# Side-chain swaps in a minibinder for a DUF1963 domain-containing protein

This site on a DUF1963 domain-containing protein is built mostly from loops, with acidic side chains lying beside aromatic and aliphatic ones. A binder has to cover the nonpolar groups while leaving charges and backbone polar groups with either water or a partner. Here a 64-residue minibinder faces that problem with two helices. All structures and outcomes below come from computation, and none has been measured.

Target sequence: MSTFFVPSLPDARDGGRLGGAPPVAIETHPLLSTHRYLLTLPAGCAGWATGIEVSVLLRDGFDIGDDDLVYPDMAMRALVHSPSPRGVRPDLGWLGLRSAGLTVPGGGGDVVPLVRIDDEPVLIQNEPGYGDAVRAAGHRFLFQIDEEGWPVGGELDDVIDEYLWGYGSVYFYGTSGAGGVVEDVVAGFIDF

Starting binder: SLKESYEKEMRRLSKVINKILDKLEELAKEGSSEEVIEKYEFFYKRYKYLLEKYEEAYEEYLKQ

Computed backbone of the complex, before any changes:
Amino acid sequence: MSTFFVPSLPDARDGGRLGGAPPVAIETHPLLSTHRYLLTLPAGCAGWATGIEVSVLLRDGFDIGDDDLVYPDMAMRALVHSPSPRGVRPDLGWLGLRSAGLTVPGGGGDVVPLVRIDDEPVLIQNEPGYGDAVRAAGHRFLFQIDEEGWPVGGELDDVIDEYLWGYGSVYFYGTSGAGGVVEDVVAGFIDF
Amino acid sequence: SLKESYEKEMRRLSKVINKILDKLEELAKEGSSEEVIEKYEFFYKRYKYLLEKYEEAYEEYLKQ
């Protein structure tokens, strides 16, 4: 069973969030000198996220045509951290991405999710071997972020001016510690 | 407005398509492998199809 997250309004200080100021817990992390904040998955979004949040960052300047697309050379990075509210540095957010909540969509109609949490990835080209390196490093699949078209007439027009990366989908993997809660989350590959 | 939403999505798709075409031109100049080129050609066809679907939906909306 998949769990989906979509951008939503009004903005949120806690829980699932997209764009704007990163959580206080990661506001001073060294990666924010070379990466910009994209989103936070809320604590409890899955069994592996009990009591922790996962925040995703994208290398500043990443664009279509770049080569950092397969673990361990990935443009996207993830940080596992304690739940915390937005900090005070919206300048650390991805450019062209306004601050919003990230929430489970309401029922009805077709859903175009930004984040999909499931046991198995949903691939675009279905290329064998895309996940080989990240799995060989001992990580298992956790979630993916999809960016292939946006539903017309939705709240996304108020949040996102441009595609975030425009490279289809990015697949995240991790390793768990006690109780099955992840301690490390990495981006495995981009499929387009 | 819904009109503006259609126009915005079609613009975003067109920008991606243009970047893919630029990459394909670079790959051809570099003599890249057929496998790499086919990957980007699939990417192009996929986004071209998406754009055509939005254009069709937009035209139907405008008739209402």
């Amino acid at each position: 069973m998949s769990t989906f997250f979509v951008p939503s309004l009004p903005d949120a200080r806690d829980g699932g969030r997209l764009g704007g100021a990163p959580p206080v817990a990661i506001e001073t992390h060294p990666l924010l000198s070379t990466h910009r904040y994209l989103l936070t998955l809320p604590a409890g979004c899955a069994g592996w996220a009990t009591g922790i949040e996962v925040s995703v960052l994208l290398r500043d300047g990443f664009d279509i045509g770049d080569d950092d697309l397969v673990y361990p050379d990935m443009a996207m990075r993830a940080l596992v951290h304690s739940p915390s509210p937005r900090g005070v540095r919206p300048d650390l957010g991805w450019l062209g991405l306004r601050s919003a909540g990230l929430t489970v969509p309401g029922g009805g109609g077709d859903v175009v999710p930004l984040v999909r949490i499931d046991d198995e990835p949903v691939l675009i080209q279905n290329e064998p071997g895309y996940g080989d390196a990240v799995r060989a490093a001992g990580h298992r699949f956790l979630f993916q972020i999809d960016e292939e078209g946006w539903p017309v007439g939705g709240e996304l027009d108020d949040v996102i001016d441009e595609y975030l990366w425009g490279y289809g989908s990015v697949y995240f993997y991790g390793t768990s510690g006690a109780g099955g809660v992840v301690e490390d989350v990495v981006a495995g590959f981009i499929d387009f | 407005s819904l009109k503006e939403s259609y126009e915005k999505e079609m613009r975003r798709l067109s920008k991606v398509i243009n970047k893919i075409l630029d990459k394909l031109e670079e790959l051809a100049k570099e003599g890249s492998s057929e496998e790499v080129i086919e990957k980007y050609e699939f990417f192009y066809k996929r986004y071209k199809y998406l754009l055509e679907k939005y254009e069709e939906a937009y035209e139907e909306y405008l008739k209402q």

Each round makes one or two swaps in the current lead, the best binder so far, and is judged against it. Target residues are marked as such; all others belong to the binder.

## Round 1: F43->A

F43, on helix 2, rests against target Y167 and F192. What happens when its ring is cut back to a methyl group?

The modelled interface improves, and this variant becomes the current lead. A43 still touches target F192 but not target Y167. V16 gains contact with target G166, although E35 comes near the like-charged target E127. The smaller side chain may let the helices settle more comfortably.

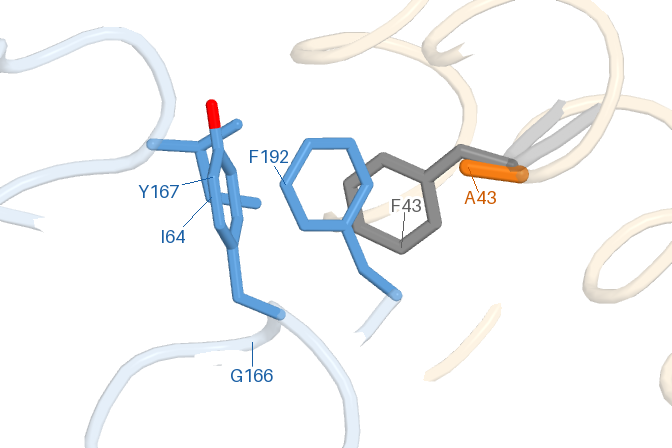
F43->A beside target Y167 and F192, with the old side chain gray, the new one orange and target residues blue. Throughout, dashed lines are the polar contacts of just the one model drawn; the description keeps to bonds found in a majority of the models.

## Round 2: E41->D + R46->Q

On helix 2, E41 has no lasting contact, while R46 lies against target I124 and forms a salt bridge with target E148. How do a shorter acid and a neutral amide fare?

The predicted effect is positive, and both swaps are carried forward. The binder shifts, bringing Q46 onto target F192, while D41 stays unengaged. K8 and R12 gain polar contacts with target D157, and I20 meets target I64. K39 loses two of its contacts, but E35 leaves target E127. Position 46 is the likelier cause, though the pair does not isolate it.

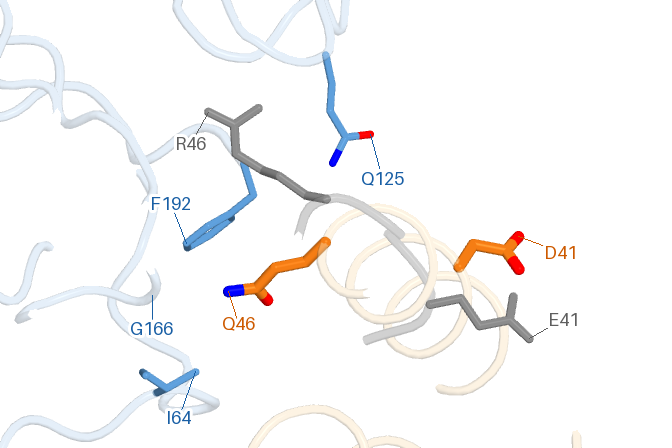
E41->D + R46->Q with target Q125, G166 and F192, the old binder overlaid on the new pose.

## Round 3: I20->V + Q46->L

I20, on helix 1, touches target I64, and Q46 touches target F192. What follows from shortening the first and making the second nonpolar?

By the model, the variant is less likely to bind. L46 keeps the contact with target F192, but V20 only grazes target I64. Thinner packing, the missing amide or both could be responsible.

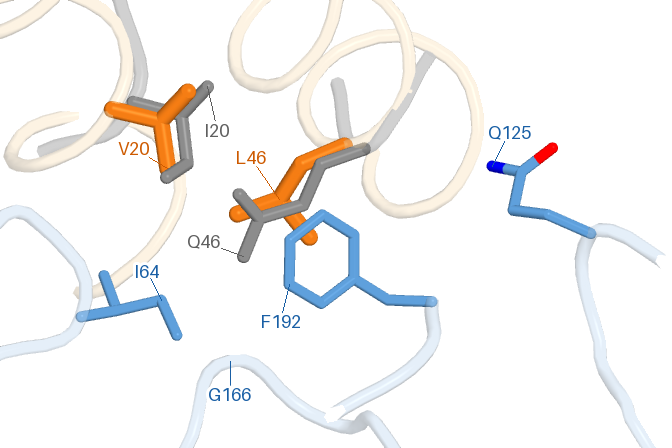
I20->V + Q46->L with target I64, G166 and F192.

## Round 4: Y6->S + K53->R

Y6, on helix 1, covers target V152. K53, on helix 2, pairs with target E148 and leans on target Y167. How do serine and arginine compare?

The modelled interface deteriorates. S6 has no steady contact, R53 loses the salt bridge and scarcely reaches target Y167, and I20 comes off target I64. Either swap may be at fault, and keeping a charge evidently does not guarantee keeping its partner.

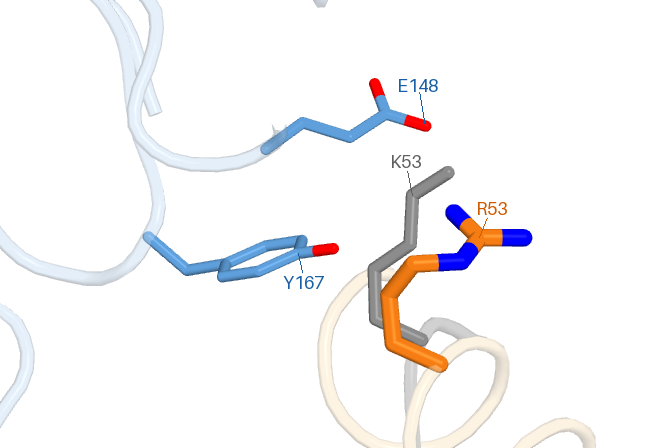
K53->R beside target E148 and Y167.

## Round 5: Q46->M + K53->Y

Q46 sits on target F192, and K53 spans target E148 and Y167. What if both become more hydrophobic?

The pair is predicted to diminish binding sharply. The model cannot place the binder reliably, so there are no contacts to interpret. Tyrosine cannot replace the salt bridge and methionine lacks the amide, and either loss could matter.

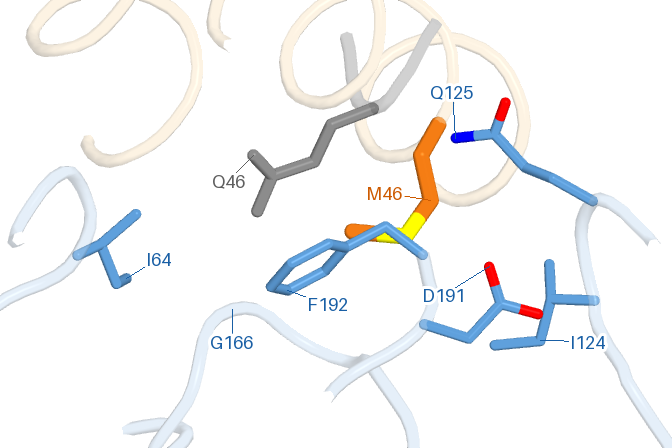
Q46->M near target G166 and F192, the variant overlaid on the earlier design's pose.

## Round 6: S5->Q + Q46->I

S5, early in helix 1, touches target V152 and hydrogen-bonds to target D157. Q46 contacts target F192. What do a longer polar side chain and a branched nonpolar one do?

The predicted effect is strongly negative. Q5 lies on target V152 and G153 without the hydrogen bond, and Y6 loses target V152. I46 touches target I64 and F192, and R12 and K19 gain polar contacts. The disturbed start of helix 1, or the loss of the Q46 amide, may outweigh those additions.

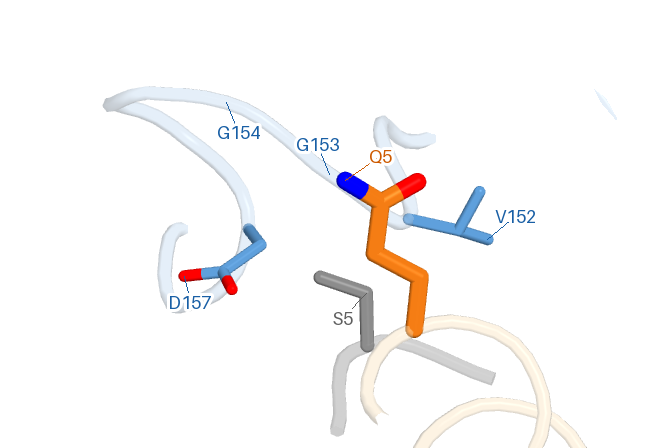
S5->Q beside target V152, G153 and D157.

## Round 7: K45->Q

K45, on helix 2, lies along target Q125 and forms a salt bridge with target E127. What does neutralizing it do?

The swap is predicted to diminish binding. Q45 has no salt bridge and only brushes target Q125, although E9 picks up target Y163. Lysine's charge and reach probably both suit this loop.

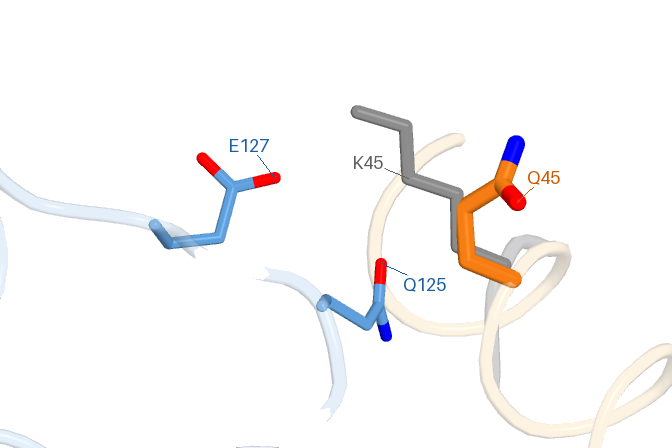
K45->Q beside target Q125 and E127.

## Round 8: L13->R

L13, on helix 1, nestles against target Y163 and Y167. How does arginine fare beside these rings?

The model finds this variant less likely to bind. R13 hydrogen-bonds to target Y167 but gives up the packing, and the binder shifts. Despite some new contacts elsewhere, Y6 loses target V152 and F42 loses target Y130 and F192. A charged group seems a poor fit for this aromatic patch.

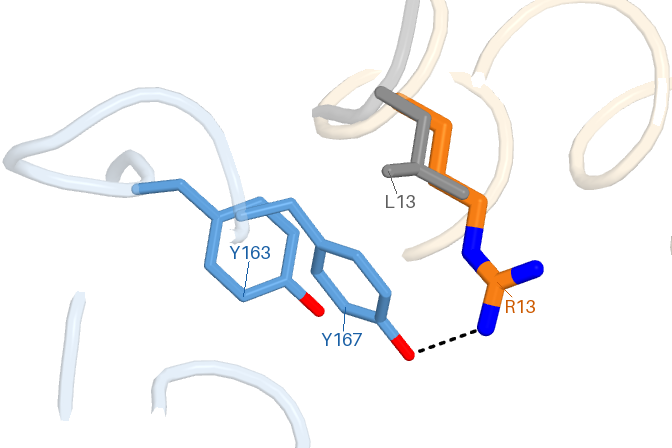
L13->R beside target Y163 and Y167.

## Round 9: V16->F + L50->M

V16, on helix 1, sits among target I64, Y163 and G166. L50, on helix 2, touches target Y167. What comes of a ring at the first position and a flexible chain at the second?

The modelled interface deteriorates severely, with no dependable placement of the binder. Phenylalanine may be too large so near the target backbone, but its effect cannot be separated from the methionine's.

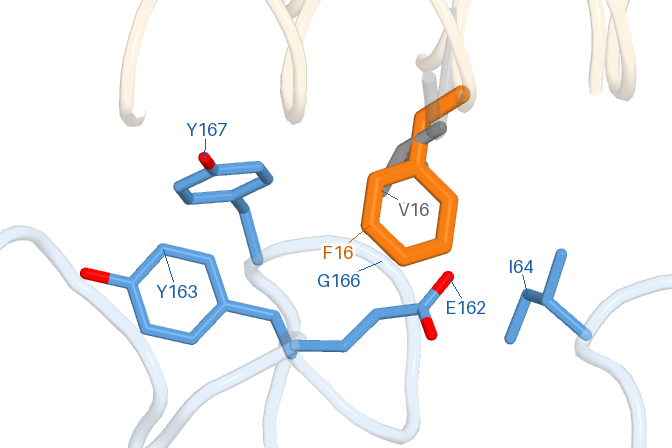
V16->F among target I64, Y163 and G166.

## Round 10: F42->I + L50->P

F42, on helix 2, contacts target Y130 and F192, while L50 contacts target Y167. How does this helix take isoleucine and proline?

Binding becomes far less likely, by the model, and the binder's position is uncertain. Proline lacks the backbone NH used in helical hydrogen bonds and may distort helix 2. Losing the ring at 42 could also contribute.

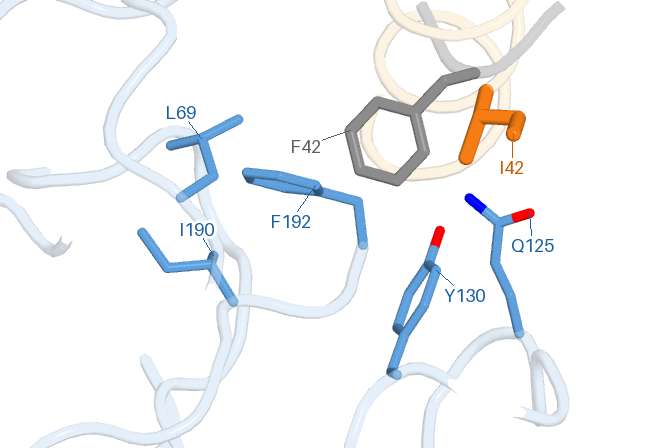
F42->I near target L69, Y130 and F192, the variant overlaid on the earlier design's pose.

## Round 11: K15->H + L50->R

K15, on helix 1, lies against target E162 in a salt bridge, and L50 rests on target Y167. What results from histidine and arginine here?

The predicted effect is large and negative, and no trustworthy complex emerges. Histidine is shorter than lysine and mostly neutral, while arginine puts charge into a nonpolar contact. Either could explain the result.

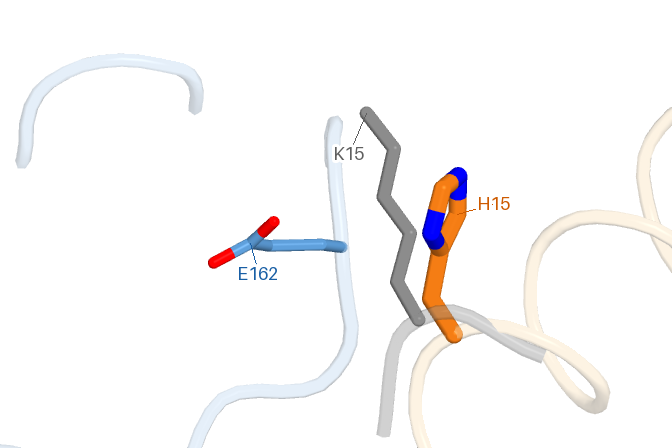
K15->H beside target E162.

## Round 12: L13->F

L13 contacts target Y163 and Y167. What does an aromatic ring do in its place?

Predicted binding is essentially unchanged, so the current lead keeps leucine. F13 touches the same tyrosines, and S5 adds packing against target D157. Together with round 8, this suggests that nonpolar character matters more here than exact shape.

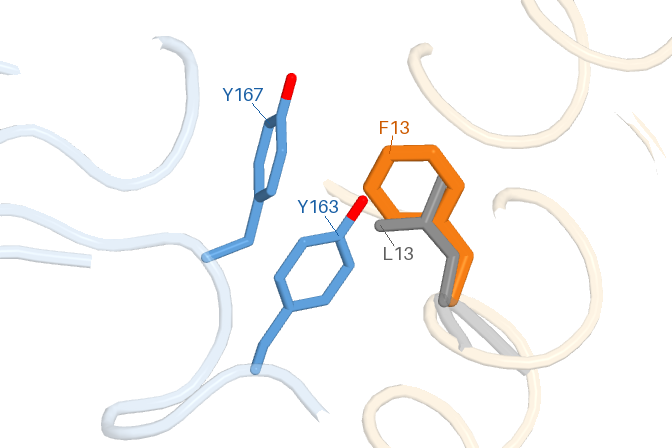
L13->F beside target Y163 and Y167.

## Round 13: Y6->I

The only steady partner of Y6 is target V152. How does an aliphatic side chain compare against that valine?

This single swap is predicted to diminish binding greatly, and the model settles on no reliable arrangement. One packing contact hardly explains so large an effect. Tyrosine's reach or flat face may matter, which would also fit the serine variant in round 4.

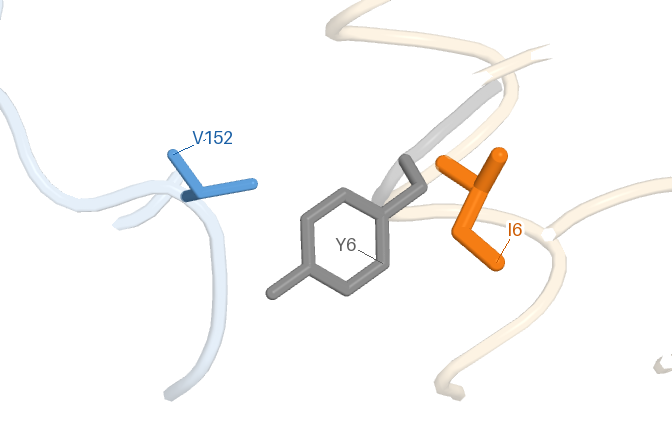
Y6->I beside target V152.

## Round 14: R12->V + L50->M

R12, on helix 1, hydrogen-bonds to the backbone of target D157 and I160 and lies against target D161 and Y163. L50 touches target Y167. What happens with valine and methionine?

The modelled interface deteriorates sharply, leaving the binding mode unresolved. Valine cannot make arginine's side-chain hydrogen bonds, which is a plausible cause. However, L50->M also appears in round 9 and may share the blame.

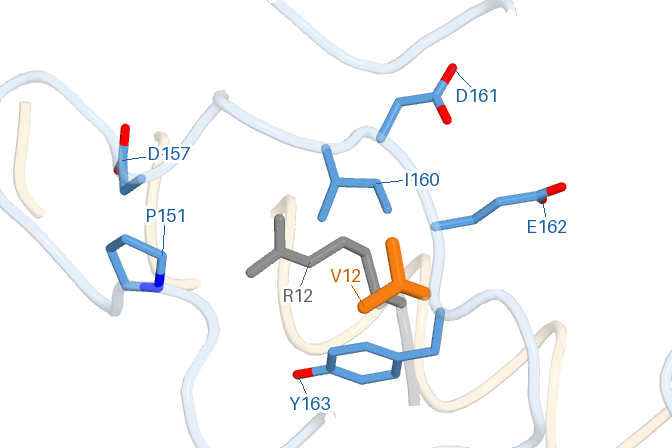
R12->V near target D157, I160, D161 and Y163.

## Round 15: E9->Q

E9, on helix 1, touches target V152. What changes when its carboxylate becomes an amide of similar size?

The swap is predicted to boost binding greatly, and the variant becomes the current lead. Q9 hydrogen-bonds to target Y167. R11 gains a salt bridge with target E162, while R12 adds packing against target I160 and a hydrogen bond to the backbone of target D161. Removing a negative charge probably helps helix 1 seat against this acidic surface.

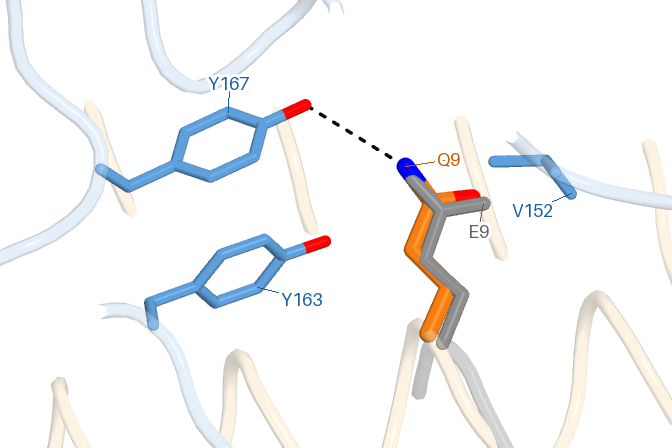
E9->Q with target V152, Y163 and Y167.

## E9->Q + E41->D + F43->A + R46->Q together

The top-ranked design in the series carries these four swaps and is, by the model, far more likely to bind than the start. Its interface is predicted with confidence.

Final binder: SLKESYEKQMRRLSKVINKILDKLEELAKEGSSEEVIEKYDFAYKQYKYLLEKYEEAYEEYLKQ

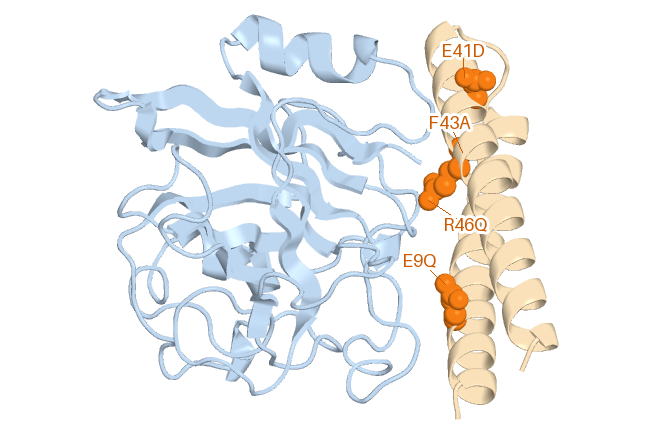
The final complex, with the target pale blue, the binder pale orange and side chains that differ from the start as orange spheres.

## What the predictions favor

On helix 1, the predictions favor tyrosine at 6 against target V152, a neutral amide at 9 toward target Y167, and leucine or phenylalanine at 13 against target Y163 and Y167. On helix 2, they favor a small residue at 43 and lysine at 45 for target E127. Each of these preferences rests on a single swap.

Paired swaps give less certain support to small polar S5, backbone-binding R12, aliphatic V16, I20 and L50, and aromatic F42. The same holds for Q46, whose amide reaches the backbone of target G166 in the final model, and for K15 and K53, which pair with target E162 and E148 respectively.

The model disfavors an acid at 9, arginine at 13, isoleucine at 6 and a bulky ring at 43. Hydrophobic replacements at 46 and changes at 50 call for caution, since every variant carrying one ranks lower. Overall, the predictions favor closely fitted nonpolar side chains and neutral amides over the target's rings, bordered by positive charges that reach its acids.